User: The target is a bacterial leucine-rich repeat protein.

Target sequence: MMTSLDKYLEIIKKGFSERENLMAMEPLHSIEEIAPLLDETLTYKEFIDINRLLRQKYIVENPEDMLKDVDFNQLSLPSNTRVIYLMGSKSDVLDFSIYEQVEKILLVGARRVRKIILPQNDCVKALGISSMTNLETIENISFHTGMRYLHVDYGVKLPDFDFIRDLNQLLYLSFTANKNLPELDFIQSSSELRFLDFVDTSIFNYASTVSYLKSLKHLRFLTTGRTNQKQRELLRRELPHVCMREE

Starting nanobody, numbered sequentially: EVQLVESGGGVVQPGGSLRLSCAASGFTFSSYSMYWYRQAAGIERELIASILPIDFPEYVDSVKGRFTISRDNSENTMYLQMNSLRAEDTGLYYCAAARGPFPFPRHTYLIDYWGQGTLVTVSS

Advisor: Every statement about binding here rests on a computed assessment of a modelled structure, not on measurement.

User: What does P53E do in the nanobody's CDR2?

Advisor: Predicted binding is weaker. Neither this candidate nor the start has a reliable placement on the target, so contacts cannot explain why.

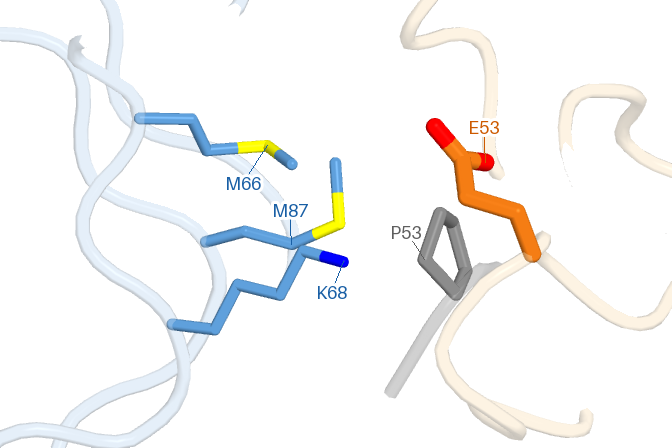
P53E near target Met66, Lys68 and Met87, with the old side chain gray, the new one orange and target residues blue. Each close-up shows one of several predicted models, with close polar atoms joined by dashes; the discussion ignores those that don't recur across predictions.

User: And F56R/F104R?

Advisor: This is a poorer predicted binder than the start. Aromatic rings in CDR2 and CDR3 give way to positive charges, and the pose stays uncertain.

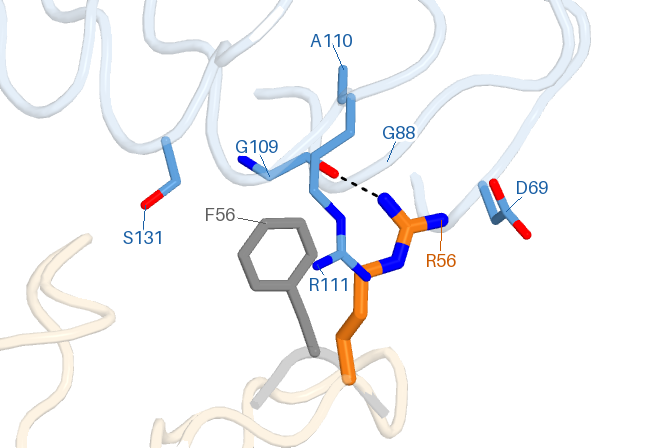
F56R with target Asp69, Gly88, Gly109, Ala110, Arg111 and Ser131.

User: What about P101L in CDR3?

Advisor: Predicted affinity decreases. Leucine adds bulk and frees the backbone, but there is no dependable pose to interpret.

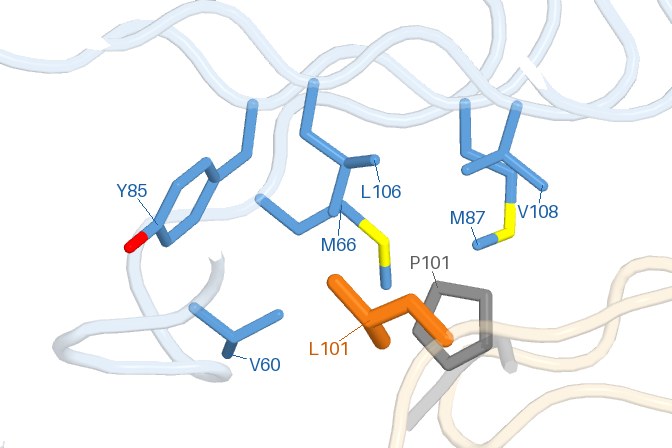
P101L with target Val60, Met66, Tyr85, Met87, Leu106 and Val108.

User: How does I54V/F56M/I111L fare?

Advisor: It is predicted to bind more weakly. These CDR2 and CDR3 mutations reshape hydrophobic side chains without settling the nanobody's position.

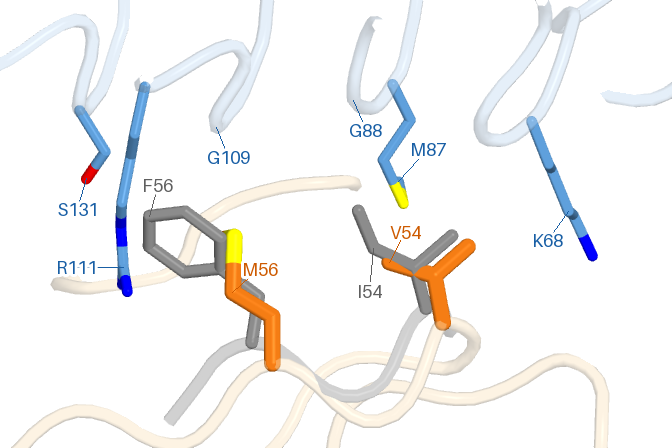
I54V/F56M with target Lys68, Met87, Gly109, Arg111 and Ser131.

User: And E58N/P101V?

Advisor: The pair is predicted to impair binding, so the start remains the current lead. CDR2 loses a charge and CDR3 a proline, again with no trustworthy pose.

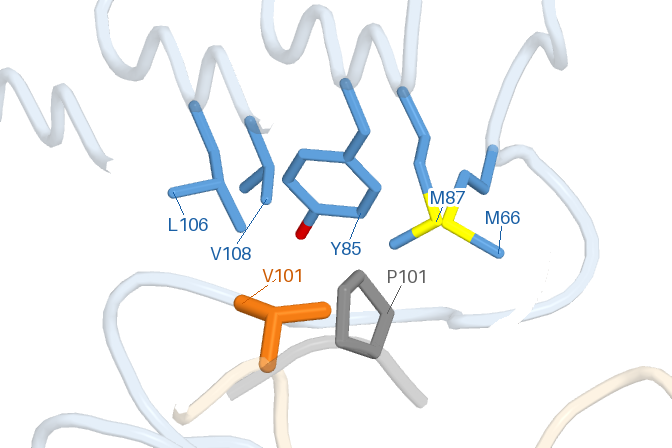
P101V with target Met66, Tyr85, Met87, Leu106 and Val108.

User: What happens with I54G/R99G?

Advisor: Predicted binding is stronger, making this the current lead, and a credible pose appears. Gly54 in CDR2 grazes target Met66, Lys68 and Met87, while the backbone of Gly99 in CDR3 hydrogen-bonds to target Gln56. Removing bulk may let the loops settle, though neither mutation can be credited alone.

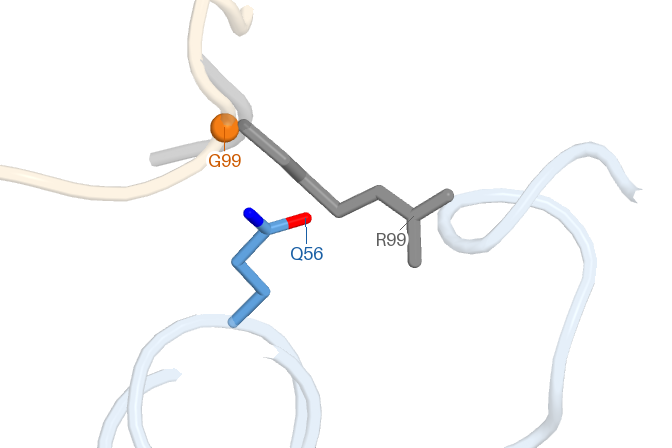
R99G beside target Gln56, with the old binder laid onto the new pose.

User: Building on that, what about S31R/P105I/H107N?

Advisor: Predicted affinity increases greatly, and all three are carried forward. Their own contacts explain little: Arg31 in CDR1 only brushes target Met23, and CDR3 position 105 has no lasting contact before or after. Asn107 gives up histidine's packing against target Val199 and Arg245, and its hydrogen bond to the latter.

Elsewhere, binder Pro101, Phe102 and Leu110 gain packing against target Met66, His151 and Arg52, respectively, suggesting that CDR3 sits better overall.

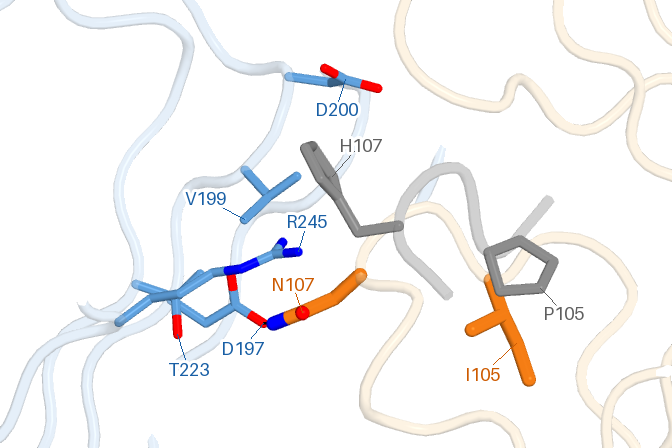
P105I/H107N with target Asp197, Val199, Asp200, Thr223 and Arg245.

User: What if I105P restores that proline?

Advisor: The candidate is a poorer predicted binder. Neither residue steadily touches the target, but binder Pro101 and Phe102 lose their new packing, despite hydrogen bonds gained to target Gln56 and Tyr44. Ile105 therefore seems to help indirectly, perhaps by allowing a loop shape that proline restricts.

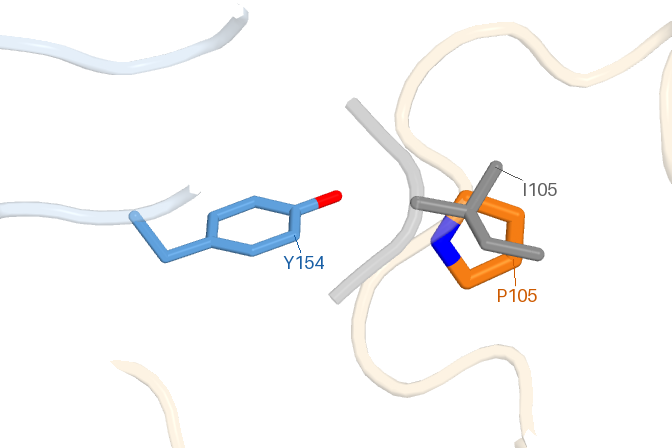
I105P near target Tyr154.

User: And P57A in CDR2?

Advisor: It is predicted to bind more tightly and becomes the current lead. Proline has no stable contact, and alanine only skims target Arg111. However, binder Phe56 now rests against target Ser131, while binder Glu58 hydrogen-bonds to that serine and meets target Tyr154. A freer backbone may position these neighbours better.

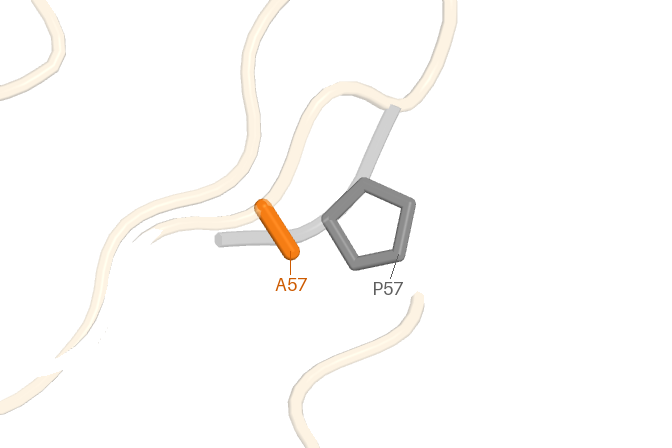
P57A, with no target residue close enough to draw.

User: What does E58T/F104V/D112T do?

Advisor: Predicted binding is far weaker. Thr58 loses glutamate's contacts, including a salt bridge to target Arg111. In CDR3, Thr112 keeps the hydrogen bond to target Gln56 but loses the salt bridge to target Arg52 and packing against Arg19. Val104 still lies against target Tyr154. The lost charge pairs are plausible causes, though neither is isolated.

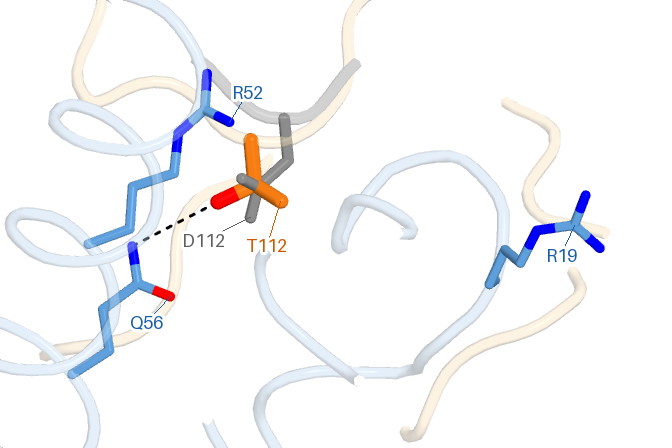
D112T with target Arg19, Arg52 and Gln56.

User: How about P103S in CDR3?

Advisor: Predicted affinity decreases sharply. Proline nestles against target Val108 and Ser130, whereas serine hydrogen-bonds to target Ser131. Binder Phe56, Glu58 and Phe102 also lose packing, and contacts gained elsewhere apparently cannot compensate.

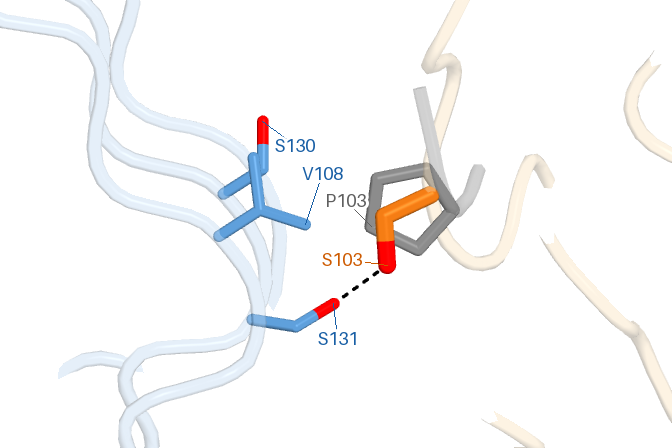
P103S with target Val108, Ser130 and Ser131.

User: And G54L?

Advisor: Predicted binding is essentially unchanged, so Gly54 stays. Leucine keeps the backbone hydrogen bond to target Lys68 and adds packing there, but binder Phe56 and Glu58 lose some of theirs. Gains and losses may cancel.

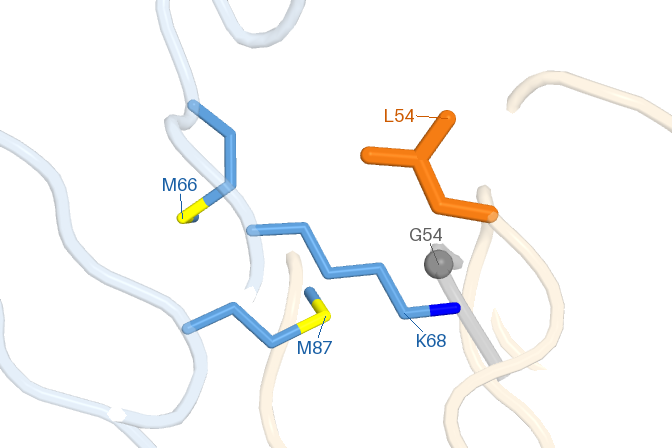
G54L with target Met66, Lys68 and Met87.

User: What about P103L?

Advisor: This is a much poorer predicted binder. Leucine only grazes target Val108 and Ser131, and CDR3 loses packing against target His151, Arg245 and Asn51. Since both polar and hydrophobic replacements fare badly, proline's compact, rigid ring probably matters here.

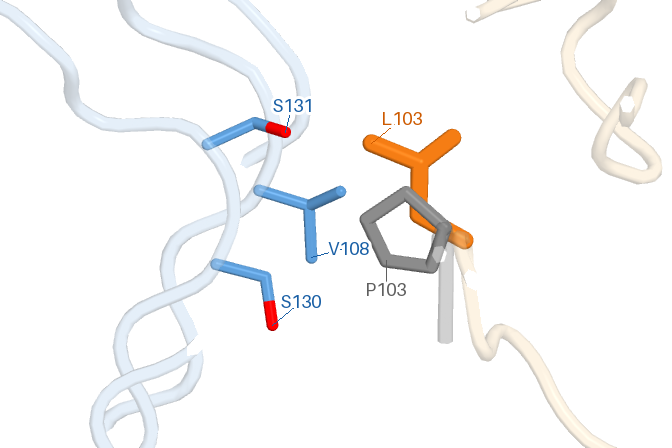
P103L with target Val108, Ser130 and Ser131.

User: How does P101S/D112A compare?

Advisor: It is predicted to impair binding severely, and the pose becomes unreliable. In the current lead, Pro101 sits against target Val60, Tyr85 and Leu106, and binder Asp112 pairs with target Arg52. A hydrophobic contact and a charge pair go together, so their shares are unknown.

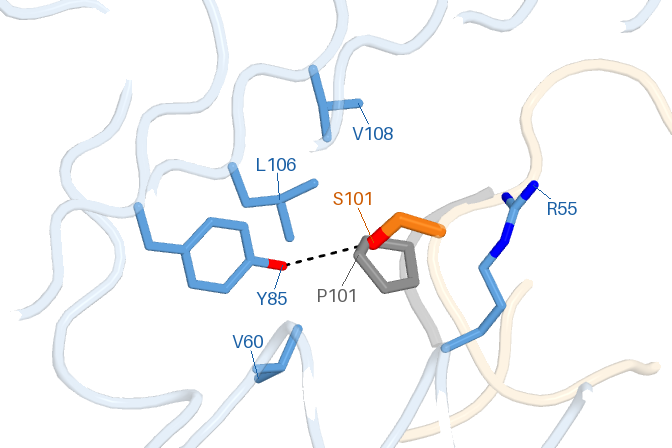
P101S with target Arg55, Val60, Tyr85, Leu106 and Val108.

User: And Y109D in CDR3?

Advisor: This is a better predicted binder and the new current lead. Tyrosine lies against target Tyr44, Ile48 and Arg245. Aspartate keeps contact with the first two, hydrogen-bonds to Tyr44 and forms a salt bridge with Arg245. That complementarity seems to outweigh a hydrogen bond lost between binder Glu58 and target Ser131.

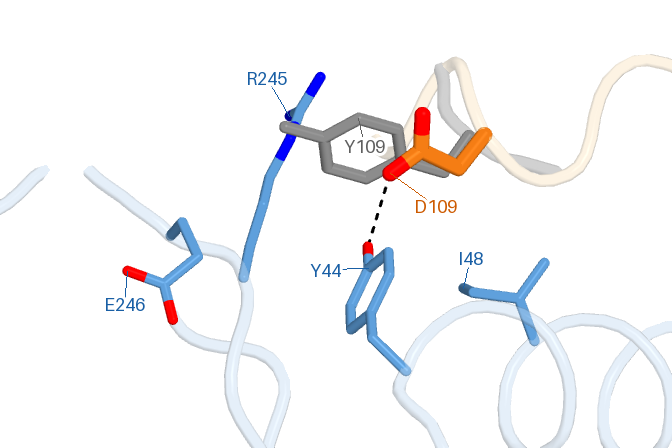
Y109D with target Tyr44, Ile48, Arg245 and Glu246.

User: What does P101G/D109T do?

Advisor: The candidate is predicted to bind far more weakly. Gly101 retains only glancing contact with target Tyr85 and Val108. Thr109 still meets target Ile48 but loses Tyr44 and the Arg245 salt bridge. Either mutation, or both, could be responsible.

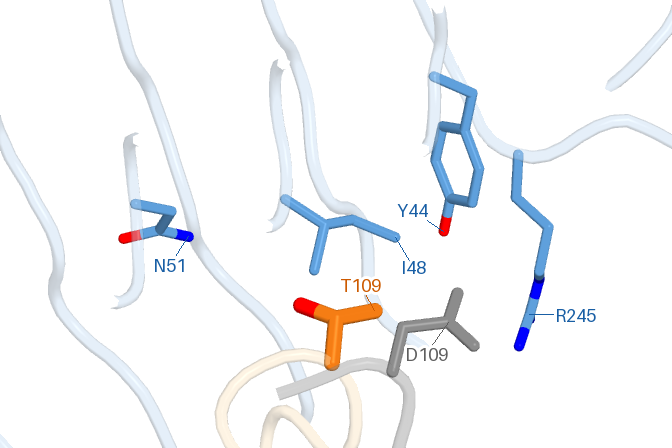
D109T with target Tyr44, Ile48, Asn51 and Arg245.

User: And F56L/F102Q/I111E?

Advisor: Predicted affinity decreases greatly. Leu56 reaches target Val108 but loses Arg111 and Ser131, while Gln102 keeps target Arg55 but loses His151. Binder Glu111 adds a backbone hydrogen bond to target Arg52, where isoleucine has no lasting contact. Lost aromatic packing is a reasonable explanation, but the effects cannot be separated.

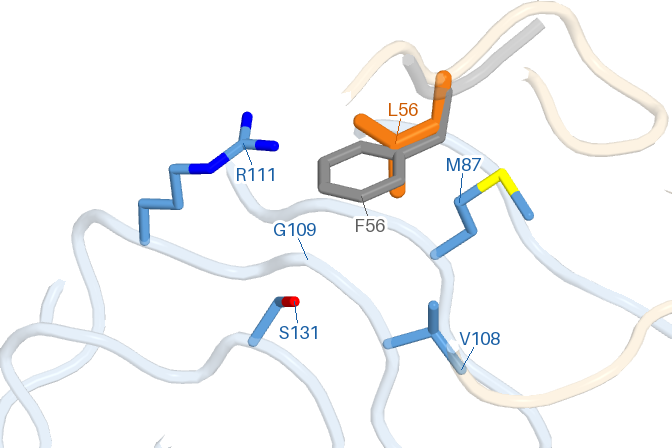
F56L with target Met87, Val108, Gly109, Arg111 and Ser131.

User: Which candidate ranks highest, and what does this target want?

Advisor: The one carrying S31R/I54G/P57A/R99G/P105I/H107N/Y109D, a far better predicted binder than the start, with a confidently modelled interface.

Its sequence: EVQLVESGGGVVQPGGSLRLSCAASGFTFSRYSMYWYRQAAGIERELIASILPGDFAEYVDSVKGRFTISRDNSENTMYLQMNSLRAEDTGLYYCAAAGGPFPFIRNTDLIDYWGQGTLVTVSS

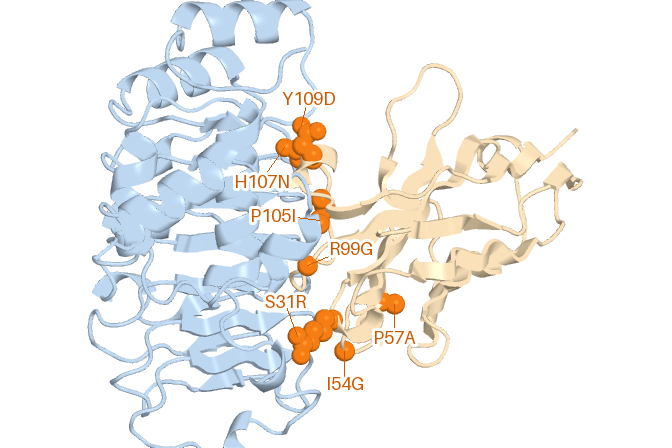
The whole complex, with the target pale blue, the binder pale orange and side chains that differ from the start as orange spheres.

The predictions favor an interface carried by CDR2 and CDR3. Compact prolines at binder positions 101 and 103 fit the hydrophobic strand surface around target Val108. Aromatic rings flank them, with binder Phe56 against target Met87 and Arg111, and binder Phe102 against target Arg55 and His151.

Around this core, they favor complementary charges. Binder Glu58, Asp109 and Asp112 pair with target Arg111, Arg245 and Arg52, respectively, while binder Arg31 and Arg106 pair with target Glu64 and Asp200.

Loop shape also appears to count. In the binder, alanine at 57 and isoleucine at 105 are preferred to proline, and glycines at 54 and 99 help as a pair, although 54 tolerates leucine. The predictions argue against replacing Pro103, and against combinations that strip away Pro101, the aromatic rings or the acids facing the target's arginines.